# Reshaping a minibinder for a glutaredoxin domain

The target is a glutaredoxin domain-containing protein from the candidate phyla of bacteria. Its binding site combines a stretch of helix with several loops, and the binder is a helical protein of 94 residues.

Target: MCRGRMLAEVLRRGQAACARQCYRGSLVKRVLLFTMEGNADGEAALAFFQSRGAAVDVRDVGRDPEASAEVFRLAGRLAVPTIVIEDRLFLGFGGHREEIAALVRE

Starting binder: SNQALVDKVEDASEDEIEDLFNEFADEMKEALGGSPEDIDEDKLEELAEDYEDIAKENGIPAKQLLKTMYNMMLSQPEKMTPKEKKKLIKMFVQ

Backbone model:
């Protein structure tokens, strides 16, 4: 039901009842992704999360000083990409792909 | 990197960390300028050469790494805990 419509139609609240049901009836994993333009591992991470239907909040470390500061506060260093899923923190995607995949499936 | 300085930072009390942080901030101001928006790009590039290995480990260009660390030191020092200040100093000295 939610599939087969353009993104614009989803945002127009015509999908509100379906979106509410899908959101409340299936646990959409929330992912916080700190990355920057041109970072291949970060691009791979984003593509992976989108393929799994995760809700990804992308923060641009290269352009947003508040994103950079937050990475440092979370990780104790400036690592890109940095990924937060629930209470888990990952520095880099490729080296943690299997563990991240397990969390997103749940 | 200077292991003796790293060890000094690791063992420092909270008051000592505040003093070290202020000293590093002053040194960076003299080297790069007193504002992230008015940074001395030639000096930034020279300093960046010393941080290329750390920058590669962190997935970020060395100049961007230094600009970000510098901006944190200047723009938000009062919002950093002593523990966070310690970690920032450790990145500079490693």
């Amino acid at each position: 039901m939610c599939r087969g419509r353009m993104l614009a139609e989803v945002l127009r609240r015509g999908q509100a009842a379906c979106a509410r049901q899908c959101y409340r009836g299936s646990l959409v994993k929330r992912v916080l992704l700190f990355t920057m333009e041109g970072n291949a591992d970060g691009e791979a991470a984003l593509a992976f999360f989108q393929s799994r239907g995760a809700a990804v909040d992308v923060r641009d470390v290269g352009r947003d000083p508040e994103a950079s500061a937050e990475v440092f506060r979370l990780a104790g260093r400036l690592a890109v990409p940095t990924i937060v899923i629930e209470d888990r923190l990952f520095l880099g995607f490729g080296g943690h792909r299997e563990e991240i995949a397990a969390l997103v499936r749940e | 990197s200077n292991q003796a300085l790293v060890d000094k930072v690791e063992d420092a009390s909270e008051d000592e960390i505040e003093d070290l942080f202020n000293e590093f901030a002053d040194e960076m101001k003299e080297a790069l300028g007193g504002s992230p928006e008015d940074i001395d790009e030639d000096k930034l590039e020279e300093l960046a050469e010393d941080y290329e290995d750390i920058a590669k480990e962190n997935g970020i260009p060395a100049k961007q790494l230094l600009k970000t660390m510098y901006n944190m030191m200047l723009s938000q020092p009062e919002k950093m805990t002593p523990k966070e200040k310690k970690k920032l100093i450790k990145m500079f000295v490693q």

On the target, the helix presents P65, S68 and F72, while the loops supply M36, N39 and the run from G76 to V80. All structures and outcomes here are computed predictions, untested in the lab.

## N58H and M91A

Binder N58 rests against target L78 and A79 and shares a backbone hydrogen bond with V80, while binder M91 meets target R77. What do histidine and alanine do here?

Prediction: The candidate scores below the starting design and cannot be placed reliably. A ring may fit the target loop poorly, or alanine may leave a gap.

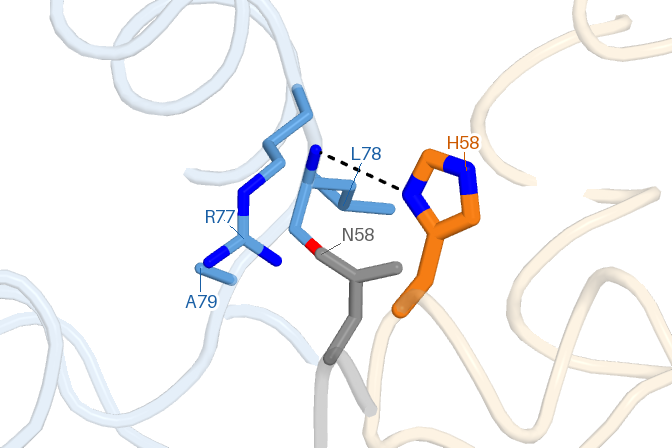
N58H beside target R77, L78 and A79, with the old side chain gray, the new one orange and target residues blue. These views use one predicted model apiece and draw its polar contacts as dashes; only those that persist from model to model count as bonds in the text.

## Q64F, T68I and E84S

Binder T68 contacts target S68 and L78. Q64 only grazes target M36, V61 and G62, as E84 does target F72 and R73. How does a less polar surface fare?

Prediction: Computed binding goes down, and the binding mode is uncertain. Added bulk on helix 4 may crowd the interface.

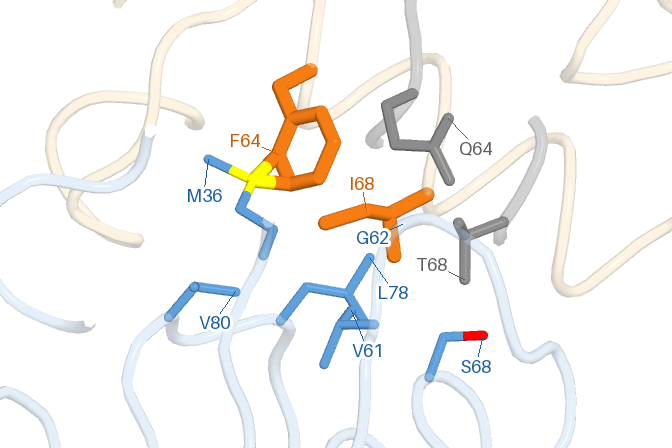
T68I and Q64F with target M36, V61, S68 and L78.

## N71S and L88S

Binder N71 brushes target P65, and L88 leans on target F72. What if both become serine?

Prediction: The pair is expected to hurt, and no dependable complex emerges. Serine probably cannot replace leucine's hydrophobic contact with the aromatic ring.

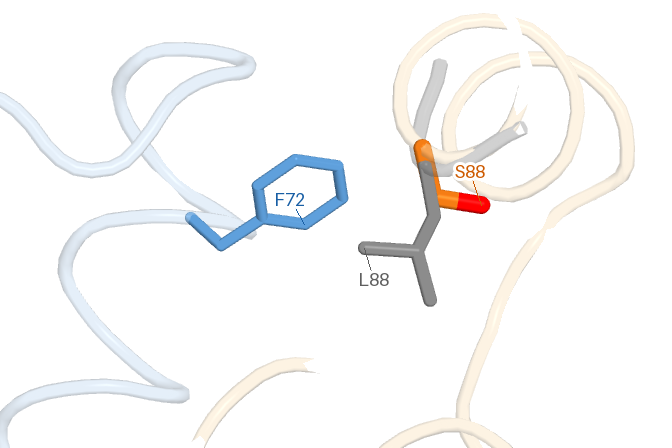
L88S beside target F72.

## N58V, M72E and K87I

Binder N58 holds the target loop around L78, M72 contacts target A69 and F72, and K87 meets target G76. What follows from swapping polar and nonpolar character at all three?

Prediction: Predicted affinity decreases sharply, with no clear placement. A charge beside target F72 is one plausible cost.

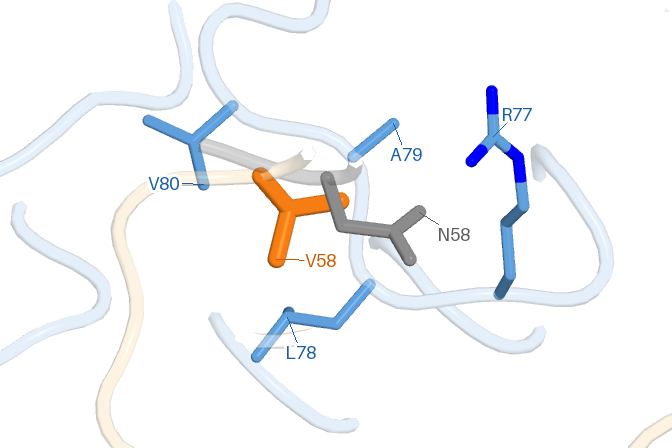
N58V with target R77 through V80.

## N71R and Q76E

Binder N71 and Q76 sit at the rim, just reaching target P65 and E66, respectively. What happens when both gain a charge?

Prediction: This candidate scores above the start and becomes the best design so far. Neither new side chain keeps a steady target contact. Binder M72 trades target A69 for L78, and binder T68 loses target S68. That repacking may help, but the contacts give no firm explanation.

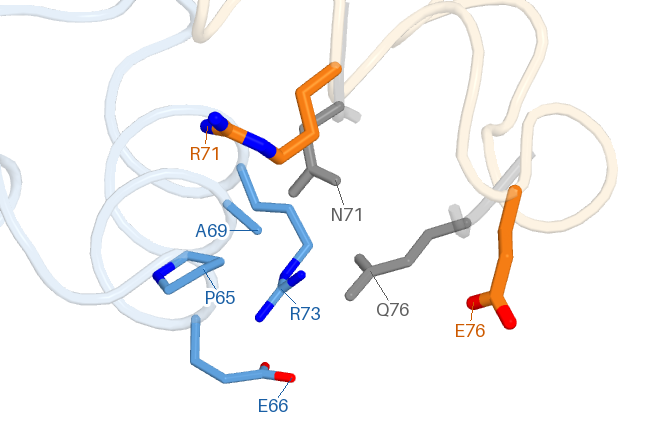
Q76E and N71R with target P65, E66, A69 and R73.

## M72Y and M80T

Binder M72 now lies against target F72 and L78, while M80 skims that same phenylalanine. Can tyrosine and threonine stand in?

Prediction: The change is predicted to be very damaging, leaving the complex unresolved. A rigid ring may not fit where flexible methionine does.

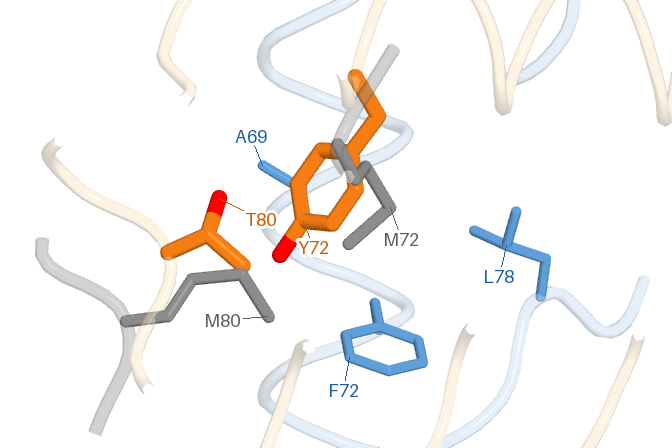
M72Y and M80T with target A69, F72 and L78.

## E57R and M91V

Binder E57 lightly touches target R77, and M91 spans target F72, R77 and L78. What do a reversed charge and a shorter side chain bring?

Prediction: Computed binding goes down steeply, without a trustworthy arrangement. Arginine may repel target R77, and valine may lack methionine's reach.

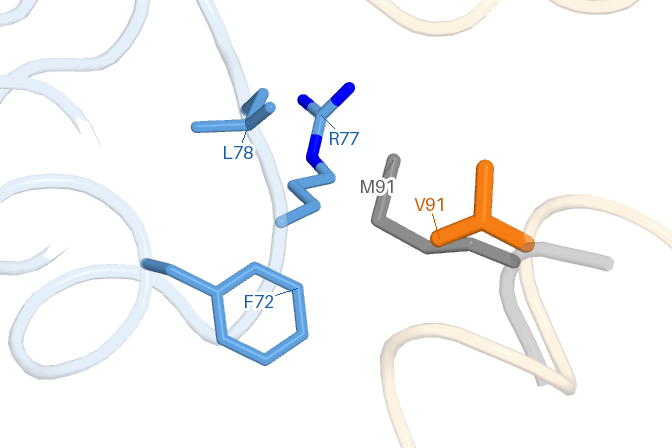
M91V with target F72, R77 and L78.

## G59S, I60F and T68M

The backbone of binder G59 hydrogen bonds to target N39. I60 contacts target M36 and L78, and binder T68 also meets that leucine. How do three larger residues fare?

Prediction: The candidate scores far below the best design so far. Its placement is uncertain, so crowding around target L78 is only a guess.

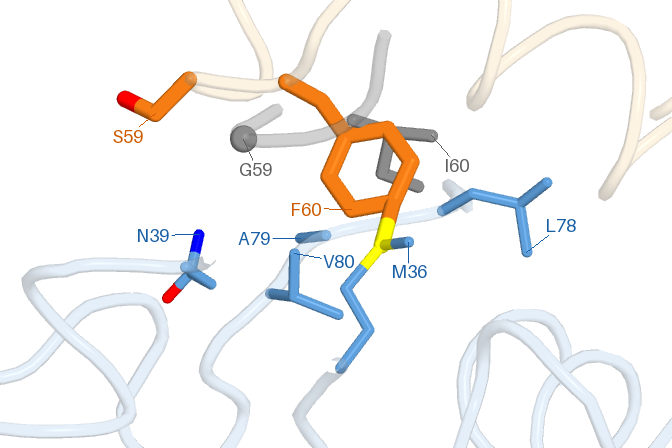
I60F and G59S with target M36, N39 and L78.

## G59I, M69F and L88M

Binder G59 bonds to target N39, M69 touches target L78, and L88 meets target F72. What does this hydrophobic trio do?

Prediction: It is predicted to be tolerated, scoring about the same, and is not carried forward. The binder shifts. I59 contacts target A79 and takes over the backbone bond to target V80 from N58, which now bonds to the backbone of target L78 and A79. Binder Q64 picks up target N39, F69 reaches target F72 and L78, and M88 keeps target F72. The new contacts seem to offset those lost.

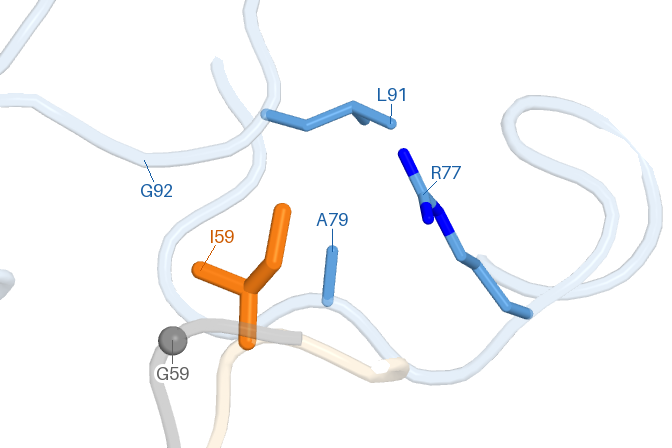
G59I with target R77, A79, L91 and G92, the old binder overlaid on the new pose.

## I60R, L88K and M91H

Together, binder I60, L88 and M91 cover target M36, F72, R77 and L78. Can more polar residues do the same job?

Prediction: Predicted affinity decreases greatly, and no reliable fit appears. Burying charges against this largely hydrophobic surface is probably costly.

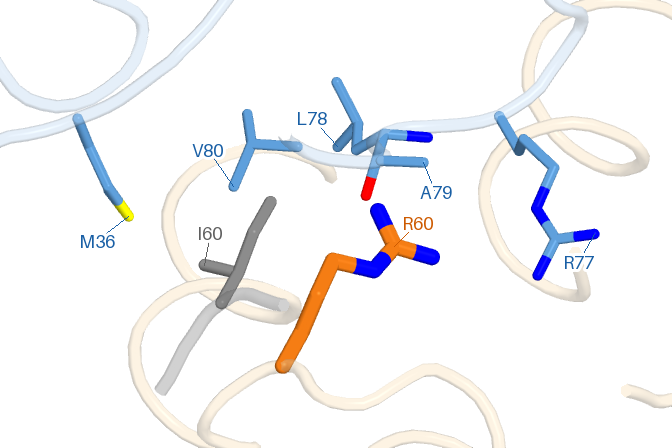
I60R, overlaid on the earlier pose, with target M36, L78 and V80.

## N58H, T68L and M80I

Binder N58 hydrogen bonds to target R77 and V80, T68 contacts target L78, and M80 grazes target F72. How does histidine fare in this company?

Prediction: These mutations are expected to hurt badly, and the geometry is unclear. Both candidates with N58H lose ground, which casts suspicion on it without isolating it.

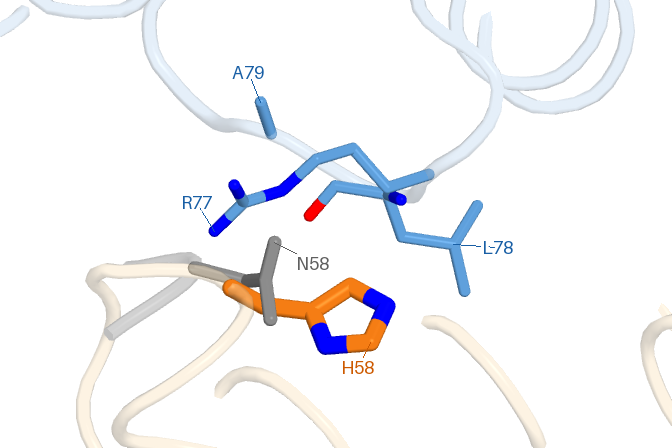
N58H with target R77, L78 and A79.

## M72F, L88I and M91A

Binder M72, L88 and M91 cluster around target F72. What if they stay hydrophobic but change shape?

Prediction: Computed binding goes far down, with no convincing complex. Hydrophobicity alone appears insufficient, so length and flexibility may matter too.

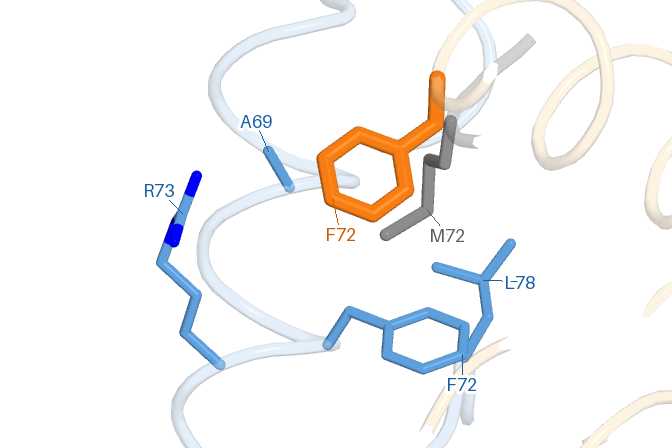
Binder M72F with target A69, F72, R73 and L78.

## E57H, M80L and L88Q

Binder E57 and M80 make glancing contact with target R77 and F72, respectively, while L88 sits against the latter. What comes of replacing all three?

Prediction: This set scores well below the best design so far, and its orientation is doubtful. Glutamine's polar amide may be a poor partner for the target's ring.

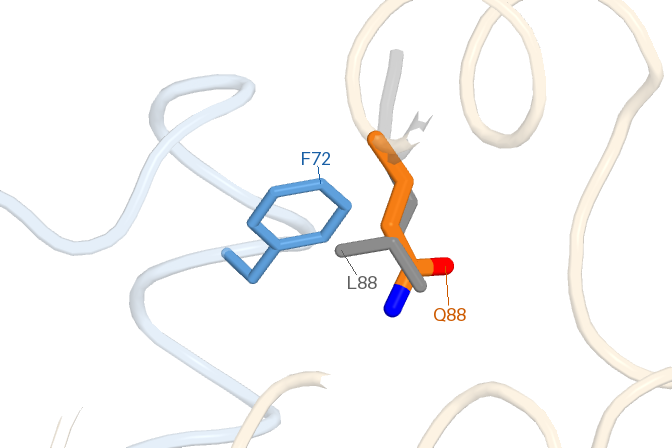
L88Q beside target F72.

## N58W, G59N and M72R

Binder N58 and G59 form backbone bonds with target V80 and N39, and M72 covers target F72 and L78. How does the site respond to larger residues?

Prediction: The combination is predicted to be severely damaging and yields no reliable structure. Tryptophan may crowd the loop, while arginine would bring charge to a nonpolar patch.

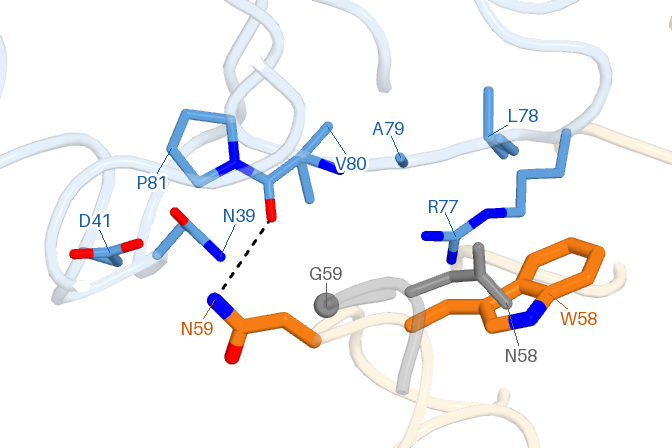
N58W and G59N with target N39, L78, A79 and V80.

## E14D, I60M and K87R

Binder I60 touches target M36 and L78, K87 touches target F72 and G76, and E14 has no lasting target contact. What do three conservative mutations do?

Prediction: Predicted affinity increases greatly, making this the best design so far. M60 keeps isoleucine's partners and adds target V80, R87 keeps lysine's, and D14 stays off the interface. Binder R71 gains contact with target P65 and a hydrogen bond to S68, while M91 loses target R77. Methionine's longer, unbranched chain plausibly fills the site better, though its share of the gain is not isolated.

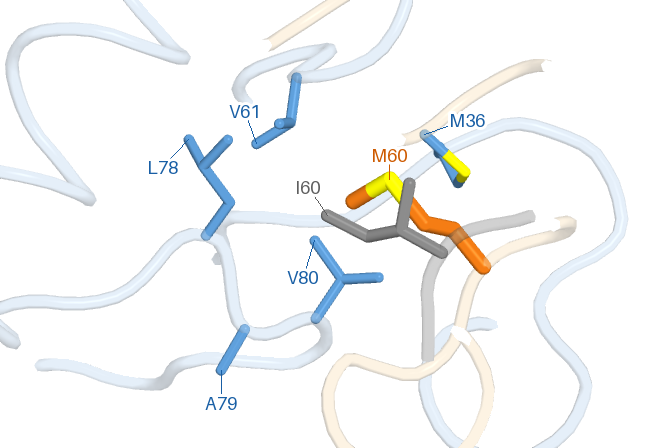
I60M with target M36, L78 and V80.

## T68D and M69K

Binder T68 rests on target L78, which binder M69 now only brushes. What does a pair of opposite charges do here?

Prediction: Computed binding goes down sharply, and the binder has no well-defined position. Leucine cannot compensate either charge for shedding water, which may explain the loss.

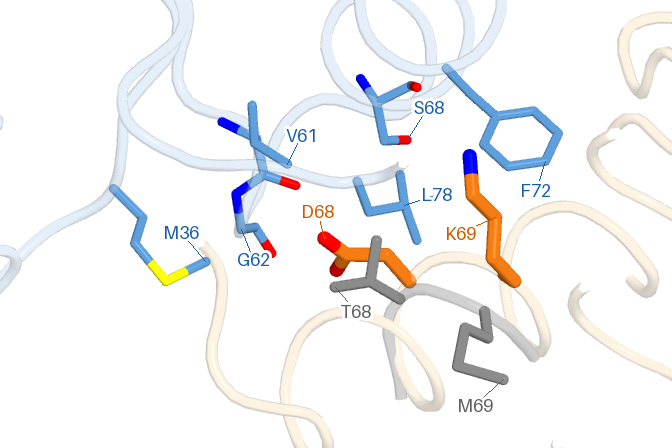
T68D and M69K, overlaid on the earlier pose, with target S68, F72 and L78.

## F24R, E30K and I54L

Binder F24 and E30 lie in helix 2 and I54 in helix 3, none in steady contact with the target. Does changing them matter?

Prediction: The mutations are expected to help and are kept. The new residues also stay off the target, so contacts do not explain the gain. Overall charge or internal packing might contribute.

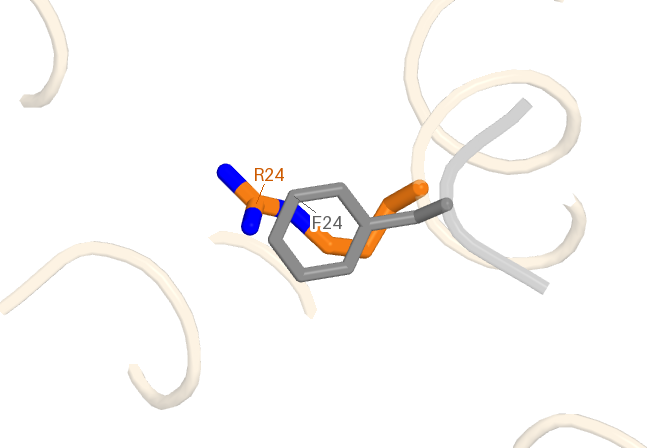
F24R, with no target residue close enough to show.

## The resulting design

The best design overall carries E14D, F24R, E30K, I54L, I60M, N71R, Q76E and K87R. It scores far above the start, with a confidently predicted interface.

Final binder: SNQALVDKVEDASDDEIEDLFNERADEMKKALGGSPEDIDEDKLEELAEDYEDLAKENGMPAKQLLKTMYRMMLSEPEKMTPKEKKRLIKMFVQ

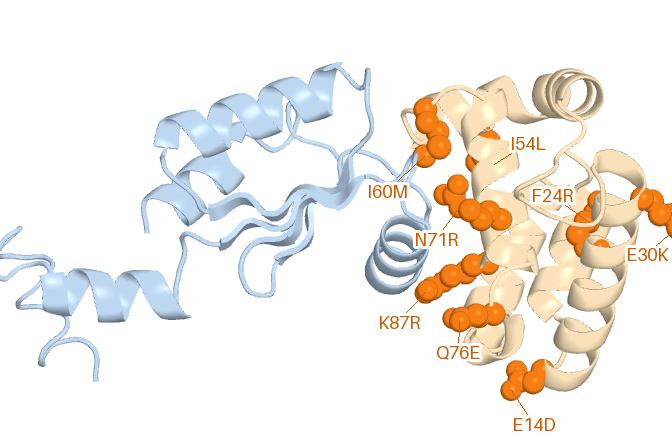
The final complex, with the target pale blue, the binder pale orange and side chains changed from the start as orange spheres.

## What this target wants

The predictions favor flexible hydrophobic side chains over target M36, F72, L78 and V80: methionine at binder positions 60, 72 and 91, with leucine at 65 and leucine or perhaps methionine at 88. A small threonine at 68 suits the space beside target L78, and arginines at 71 and 87 fit the rim.

They also favor asparagine at binder 58, hydrogen bonding to the backbone of the target loop. Glycine at 59 bonds to target N39, although isoleucine is tolerated there in a shifted arrangement.

The predictions argue against charges facing the hydrophobic patch, rings at 58, 60 or 72, polar residues at 88 and short side chains at 91. Every candidate combines mutations, so these preferences are inferred from patterns across them.